Scientist: A phenylalanine sits on a strand in this site, with acidic residues nearby and a helix alongside. What protein is this?

Colleague: It is a HicB-like antitoxin domain-containing protein from a Bacillota toxin-antitoxin system. The structures and every effect on binding discussed here come from computation, not measurement.

Scientist: The target sequence is: MDKNLVTYGAIFTKEDDDRFSIEIPDVDGAFTCADSITEGVNNCQEVIGVCLYNKEEYPVASEINPKSLNDNQFLIYINVYLPYQFSKTKEVYKNKMLTVPVWLEALGKEKNINFSRVLQEALKKELKIK

Our starting minibinder is: SFYLKISKDMSVIELKKAIHEIYKEEGQEKLIEVLEEVIKDEGGVNEKQKNFLETLLRFLKRKEKRN

Predicted starting complex, target first:
């Protein structure tokens, strides 16, 4: 059995606001949500990677009966190349304590700026990283 | 604290990792409590994070009710 490639069924439930909640019954703790099916599939691949990371054995994939689904649900089988997803899960982030002028922090908070994302983008630019 | 890491500075993958770690360590009931607290904390998360967390919270509450 190829341990690098797994497939699990994901149950998408369409919510009243046209978003999706998603669970993967065979993988304990594997749930997510998305604004679109494409985003949902990507999120499923990521959460499967997170849930299986460092596990010695993977859960057995079951065949989900489509007739057991409600009218607002559908099934997508998610194929995951685990080495790729594990490399993303390995990523280590550190909290950094930084000082900024009070007026700058206040304006940033007022505009709902993600300071971590801005810092990472600025560092990538200075380092000439894509 | 672990709960302080659910913030508007988090990337999507970081948010998923944090949610999964809370679930693993403390269970679904505690995760629901944390999500409710984070959503109520004004200015703690951005709009996209808030929408994601609210959708997930509704799902978890329905799942808890069925079980």
């Amino acid at each position: 059995m190829d341990k690098n490639l797994v497939t699990y069924g994901a149950i998408f439930t369409k919510e009243d606001d046209d978003r999706f909640s998603i669970e993967i019954p065979d993988v304990d703790g594997a749930f997510t949500c998305a604004d679109s099916i494409t985003e949902g599939v990507n999120n499923c691949q990521e959460v499967i990677g997170v849930c299986l990371y460092n596990k010695e054995e993977y859960p057995v994939a079951s065949e989900i009966n489509p007739k057991s689904l409600n009218d607002n649900q559908f099934l997508i089988y998610i194929n995951v190349y685990l080495p790729y997803q594990f490399s993303k899960t390995k990523e280590v982030y550190k909290n950094k304590m930084l000082t900024v002028p009070v007026w700058l922090e206040a304006l940033g908070k007022e505009k709902n700026i993600n300071f971590s994302r801005v810092l990472q983008e600025a560092l990538k630019k200075e380092l000439k990283i894509k | 604290s672990f709960y302080l890491k659910i913030s508007k500075d988090m990337s999507v993958i970081e948010l998923k990792k944090a949610i999964h770690e809370i679930y693993k360590e403390e269970g679904q009931e505690k995760l629901i409590e944390v999500l409710e607290e984070v959503i109520k904390d004004e200015g703690g998360v951005n709009e996209k994070q808030k929408n994601f967390l609210e959708t997930l919270l509704r799902f978890l509450k329905r799942k808890e009710k069925r079980n």

Each step mutates the incumbent, the best binder so far. What about leucine in place of Phe59, which rests on the target's Ser21, Glu23 and Phe31 from the binder's third helix?

Colleague: The modelled interface holds level, so the incumbent stays. The pose shifts, and leucine keeps Ser21 and Glu23 but loses Phe31. A ring seems dispensable here.

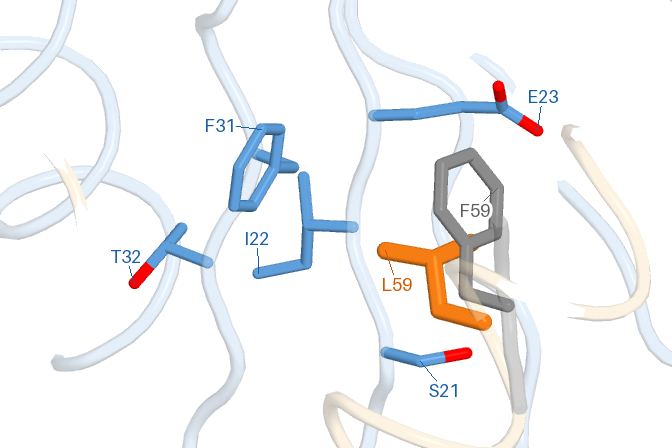
Leucine in place of Phe59 near target Ser21, Glu23 and Phe31, with the old side chain gray, the new one orange and target residues blue. In every panel, a dashed line is a polar contact in that particular model; the discussion ignores those that don't recur across predictions.

Scientist: Next, phenylalanine in place of Tyr23 and leucine in place of Phe52? In the first helix, Tyr23 hydrogen-bonds to target Asp28 and lies against Gly29 and Phe31. Phe52 touches target Cys33.

Colleague: The modelled interface deteriorates, and no reliable pose emerges. Phenylalanine lacks the hydroxyl for Asp28 and leucine offers Cys33 less surface, so either could be responsible.

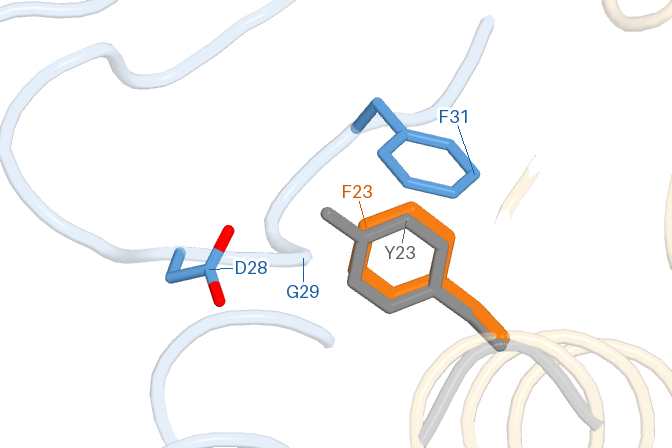
Phenylalanine in place of Tyr23, laid onto the incumbent's pose, with target Asp28, Gly29 and Phe31.

Scientist: And arginine in place of Ile13, with tyrosine in place of Phe52? They contact the target's Glu46 and Cys33, respectively.

Colleague: The modelled interface is about the same, and neither is kept. In a shifted pose, arginine hydrogen-bonds to target Gln85 and Thr89 and leans on Lys88, while tyrosine keeps Cys33 and bonds to Thr32. Those bonds may only repay the cost of shedding water.

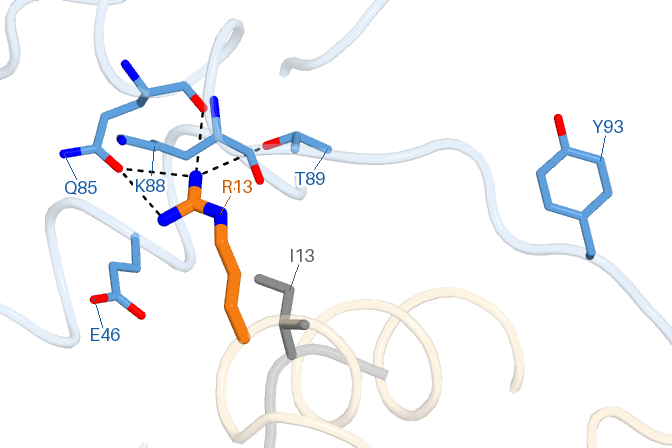
Arginine in place of Ile13, with target Glu46, Gln85, Lys88 and Thr89.

Scientist: Suppose we put tyrosine in place of both Thr55, which meets target Cys33, and Leu60, which meets target Phe31?

Colleague: That makes the modelled interface deteriorate, with no trustworthy placement of the binder. The added bulk may crowd the third helix against the target's strands.

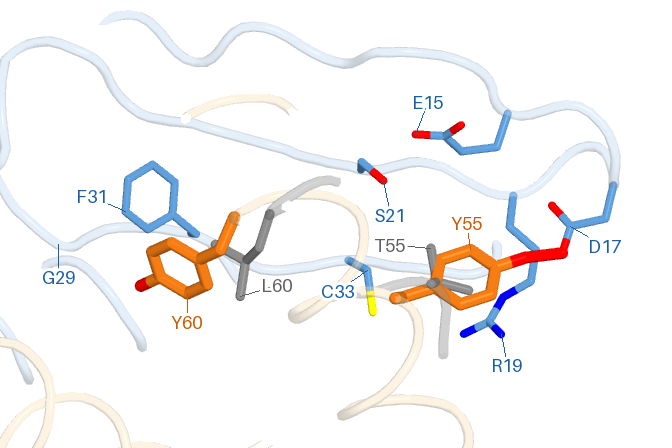
Tyrosine in place of Thr55 and Leu60, with target Arg19, Phe31 and Cys33.

Scientist: Arg58 and Arg62 form salt bridges with target Asp17 and Glu15. What about tyrosine in place of Arg58 and methionine in place of Arg62?

Colleague: The modelled interface deteriorates, and the pose becomes uncertain. Neutral side chains cannot make those bridges, which plausibly matters on this acidic patch.

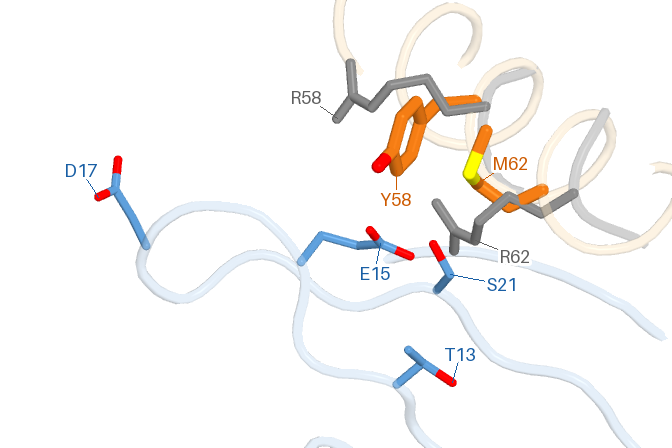
Tyrosine in place of Arg58 and methionine in place of Arg62, with target Glu15 and Asp17.

Scientist: How about phenylalanine in place of Lys8 and threonine in place of Asn51? Lys8 is in a loop with no lasting target contact, while Asn51 touches target Arg19 and makes a backbone hydrogen bond with it.

Colleague: Little changes in the modelled interface, so the incumbent stands. Phenylalanine finds no partner. The pose shifts and threonine touches Arg19 without the bond, which suggests that bond is expendable.

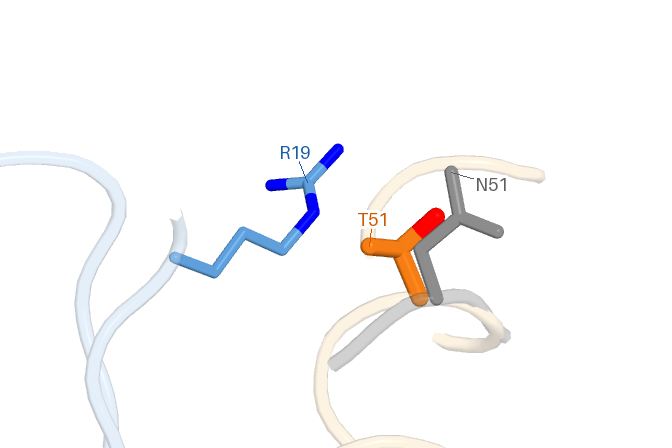
Threonine in place of Asn51 beside target Arg19, with the old binder laid onto the new pose.

Scientist: Take valine in place of Leu56, which sits on target Phe31 and Thr32, and tyrosine in place of Arg62, the partner of target Glu15.

Colleague: Here the modelled interface deteriorates, leaving no dependable pose. Both variants lacking Arg62 fare badly, hinting that its charge matters, though neither isolates it. Valine is also shorter than leucine and less suited to a helix.

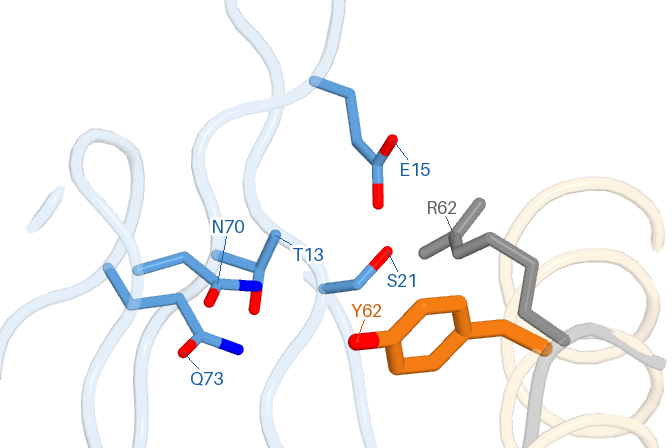
Tyrosine in place of Arg62, with target Thr13, Glu15 and Ser21.

Scientist: What follows from glutamine in place of Met10 and valine in place of Tyr23? Met10 is a loop residue without a steady partner, and Tyr23 spans target Asp28, Gly29 and Phe31.

Colleague: A deterioration in the modelled interface, with the binder's position in doubt. Valine has neither ring nor hydroxyl, a likely cause, although Met10 could be supporting the binder's own fold.

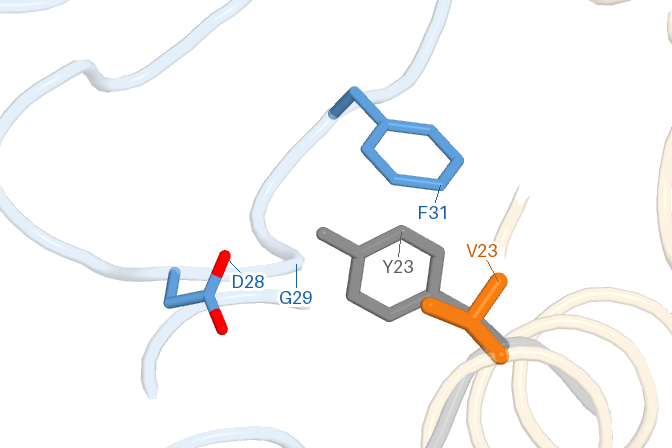
Valine in place of Tyr23, laid onto the incumbent's pose, with target Asp28, Gly29 and Phe31.

Scientist: And glutamine in place of Lys16? This first-helix lysine hydrogen-bonds to target Asn43 and forms a salt bridge with Glu46.

Colleague: The modelled interface improves greatly, and this becomes the incumbent. Glutamine hydrogen-bonds to target Thr32 and lies against Val47. As the pose shifts, binder Ile13 reaches target Lys88 and binder Lys17 reaches Val50. A neutral amide probably tolerates this partly nonpolar spot better than a charge does, even at the price of a salt bridge.

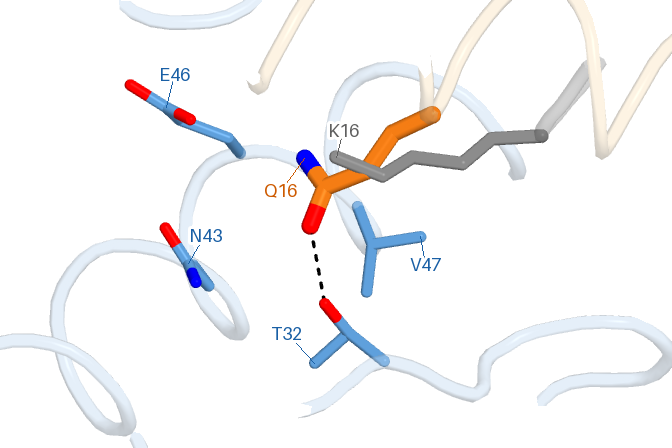
Glutamine in place of Lys16, with target Thr32, Asn43, Glu46 and Val47.

Scientist: Now leucine in place of both Ile13 and Phe59? Ile13 touches target Glu46 and Lys88, and Phe59 still covers Ser21, Glu23 and Phe31.

Colleague: The modelled interface improves, so both carry forward. Leu13 adds target Val92, Leu59 again gives up Phe31, and binder Arg58 gains a bridge to target Glu15. Since Leu59 alone made no difference earlier, Leu13's added packing is the likelier cause, though the background has changed.

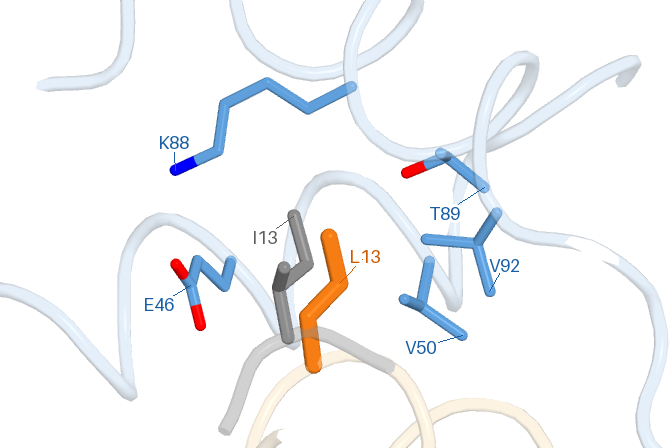
Leucine in place of Ile13, with target Glu46, Lys88 and Val92.

Scientist: Consider proline in place of Ala18, which grazes target Asn95, and methionine in place of Lys63, which forms a salt bridge with target Glu23.

Colleague: With these the modelled interface deteriorates. Proline has no steady contact, methionine only brushes Glu23 and Phe31, and binder Leu13 loses target Lys88 and Val92. Proline may distort the first helix, and the lost bridge may add to the cost.

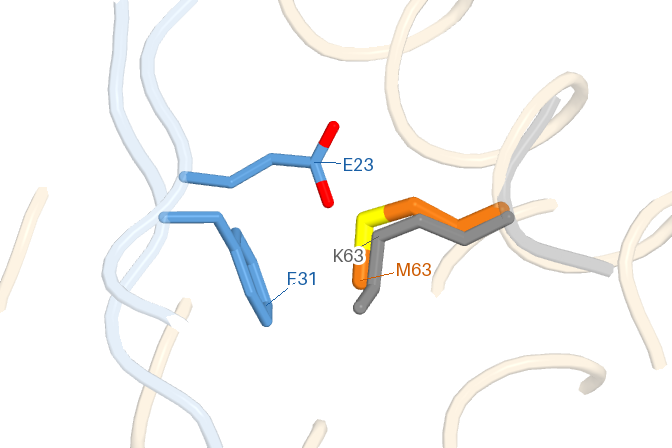
Methionine in place of Lys63, with target Glu23 and Phe31.

Scientist: What about histidine in place of Val12 and arginine in place of Lys17? Val12 skims target Asn43 and Glu46, while Lys17 lies on Val50 and Val92.

Colleague: The modelled interface deteriorates. Histidine hydrogen-bonds to Asn43, but arginine keeps only Val50, and binder Leu13 loses target Glu46. The larger side chains may unsettle the helix's packing.

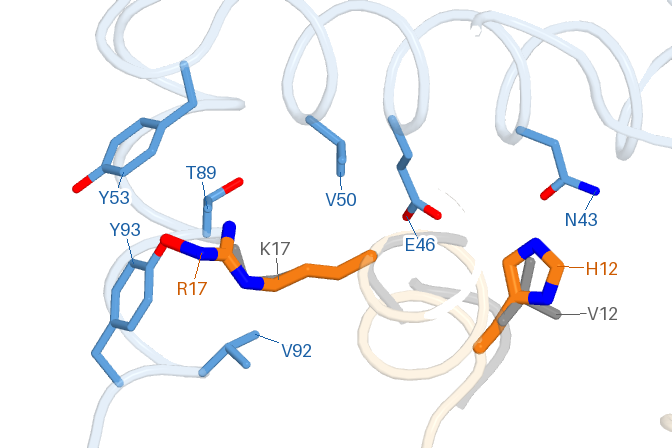
Histidine in place of Val12 and arginine in place of Lys17, with target Asn43, Glu46, Val50 and Val92.

Scientist: Then asparagine in place of Lys5 and isoleucine in place of Val12? The loop lysine just reaches target Met97, and Val12 skims Asn43 and Glu46.

Colleague: There is no real change in the modelled interface, and neither is adopted. Asparagine brushes target Asn95, Lys96 and Ser116, and isoleucine brushes Asn43. Such glancing contacts probably contribute little.

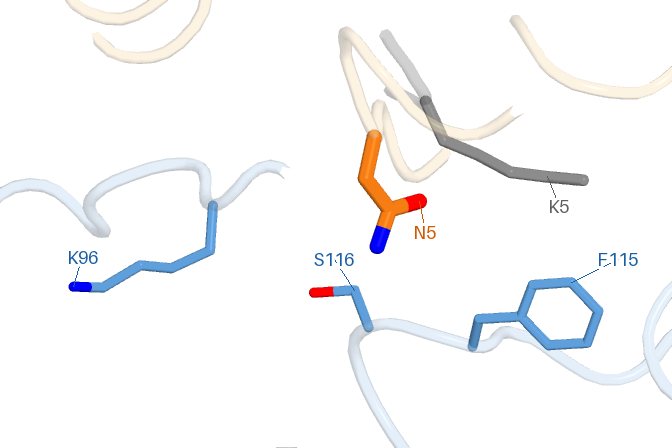
Asparagine in place of Lys5 near target Lys96 and Ser116, with the old binder laid onto the new pose.

Scientist: And tyrosine in place of Phe2, a loop residue with no consistent target contact?

Colleague: The modelled interface stays level, so the incumbent remains. Tyrosine settles against target Ile129, but a contact between chain ends may be too mobile to help.

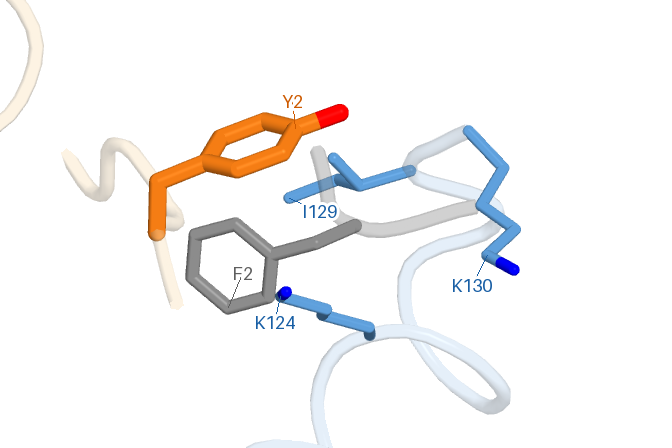
Tyrosine in place of Phe2 near target Ile129, with the old binder laid onto the new pose.

Scientist: How do tyrosine in place of His20 and aspartate in place of Thr55 fare? His20 rests on target Val50 and Cys51, and Thr55 on Ser21 and Cys33.

Colleague: The modelled interface improves, giving a new incumbent. Tyr20 keeps those partners, adds target Gly29 and hydrogen-bonds to target Lys55. Binder Asp55 retains Cys33 and forms a salt bridge with target Arg19, despite sitting near the like charge of Glu15. Binder Arg58 loses its bridge to target Asp17. The longer aromatic, the new charge pair or both could explain the gain.

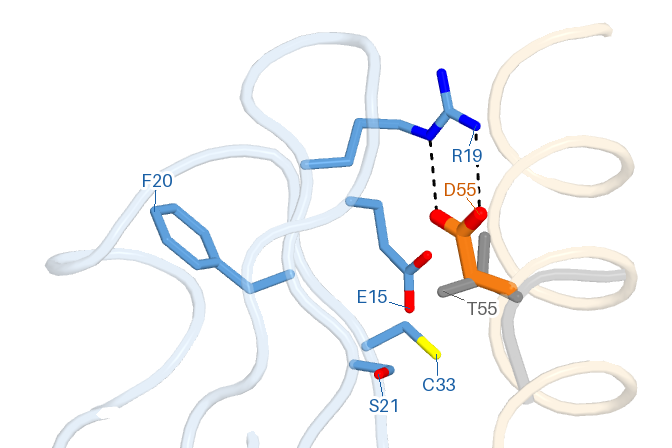
Aspartate in place of Thr55, with target Glu15, Arg19, Ser21 and Cys33.

Scientist: Binder Glu21 now hydrogen-bonds to target Tyr93. What about aspartate in place of Glu21?

Colleague: The modelled interface is essentially unchanged, and glutamate stays. The shorter aspartate hardly reaches Tyr93, while binder Tyr20 gains a bond to the backbone of target Cys51, perhaps compensating.

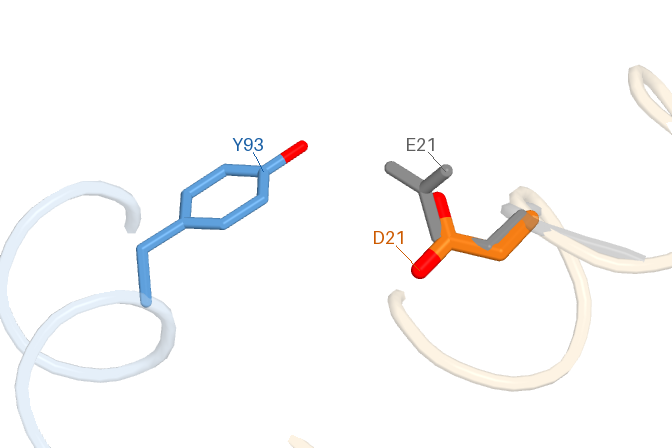
Aspartate in place of Glu21, with target Tyr93.

Scientist: Next, proline in place of Lys8 and valine in place of Lys17? Lys8 still lacks a partner, while Lys17 lies across target Val50, Val92 and Tyr93.

Colleague: This time the modelled interface improves, and both join the incumbent. Proline makes no steady contact and valine keeps the same partners, so contacts alone don't explain it. Valine may suit that nonpolar patch better than lysine or arginine, or proline may stiffen the loop.

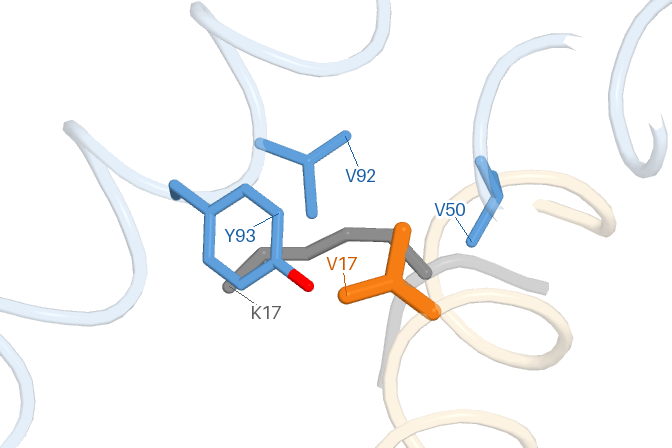
Valine in place of Lys17, with target Val50, Val92 and Tyr93.

Scientist: What about valine in place of Ala18 and serine in place of Tyr23? Ala18 grazes target Lys96, and Tyr23 bonds to Asp28 while covering Gly29 and Phe31.

Colleague: The modelled interface deteriorates. Valine has no stable partner, serine merely brushes Phe31, and binder Tyr20 loses target Gly29. Every replacement of Tyr23 accompanies a setback, suggesting that ring and hydroxyl are both needed, though none comes alone.

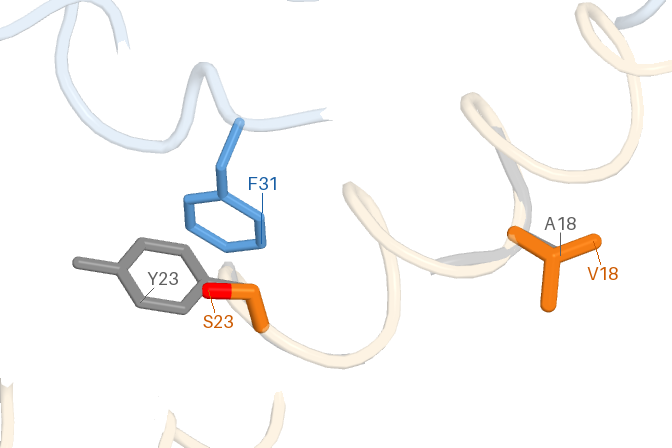
Serine in place of Tyr23 near target Phe31, with the old binder laid onto the new pose.

Scientist: And leucine in place of Phe52, with glutamate in place of Asp55? Phe52 covers target Thr32 and Cys33, while Asp55 bridges to Arg19 and touches Glu15 and Cys33.

Colleague: They make the modelled interface deteriorate. Leucine loses Thr32. Glutamate touches Arg19 without the bridge and sits near both Glu15 and Asp17 on the target. Reduced packing and added repulsion are both plausible causes.

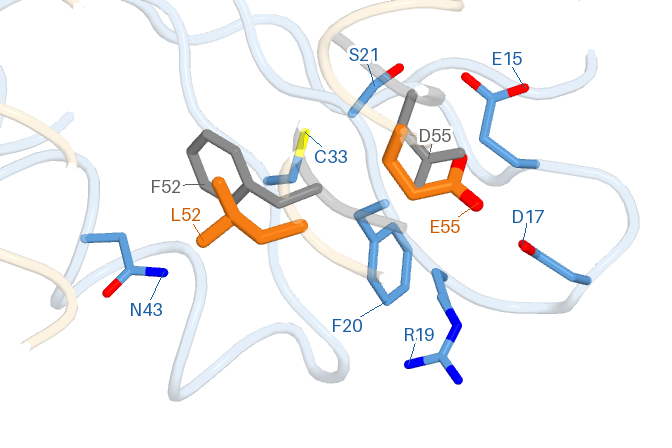
Leucine in place of Phe52 and glutamate in place of Asp55, with target Glu15, Asp17, Arg19 and Cys33.

Scientist: Which design comes out best overall?

Colleague: The one carrying Pro8, Leu13, Gln16, Val17, Tyr20, Asp55 and Leu59. Its modelled interface is confidently placed and greatly improved over the start. Its sequence is: SFYLKISPDMSVLELQVAIYEIYKEEGQEKLIEVLEEVIKDEGGVNEKQKNFLEDLLRLLKRKEKRN

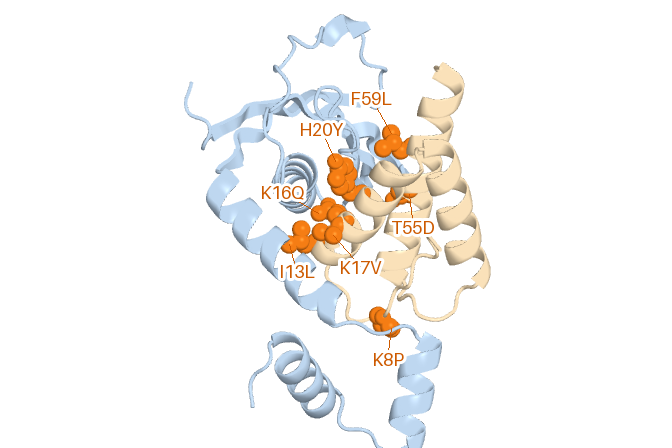
The whole final complex, with the target pale blue, the binder pale orange and side chains that differ from the start as orange spheres.

Scientist: So what does this target want from a binder?

Colleague: On the binder's first helix, the predictions most clearly favor neutral Gln16 over lysine, facing target Thr32 and Val47. With less certainty, since these mutations come in pairs, they favor nonpolar Leu13 and Val17 against target Val92, and Tyr20 reaching across Val50 and Cys51 to Lys55. They also favor keeping Tyr23 beside target Asp28 and Phe31.

On the third helix, they favor an aromatic at binder position 52 over target Cys33, leucines at 56 and 60 against Phe31, and a short acid at 55 for Arg19. Positive charges at binder positions 58, 62 and 63 match target Glu15 and Glu23.

They argue against removing those charges, placing proline within the first helix, or adding bulk at binder positions 17, 55 and 60. An extra hydrogen bond or peripheral contact is not, by itself, a sign of stronger predicted binding.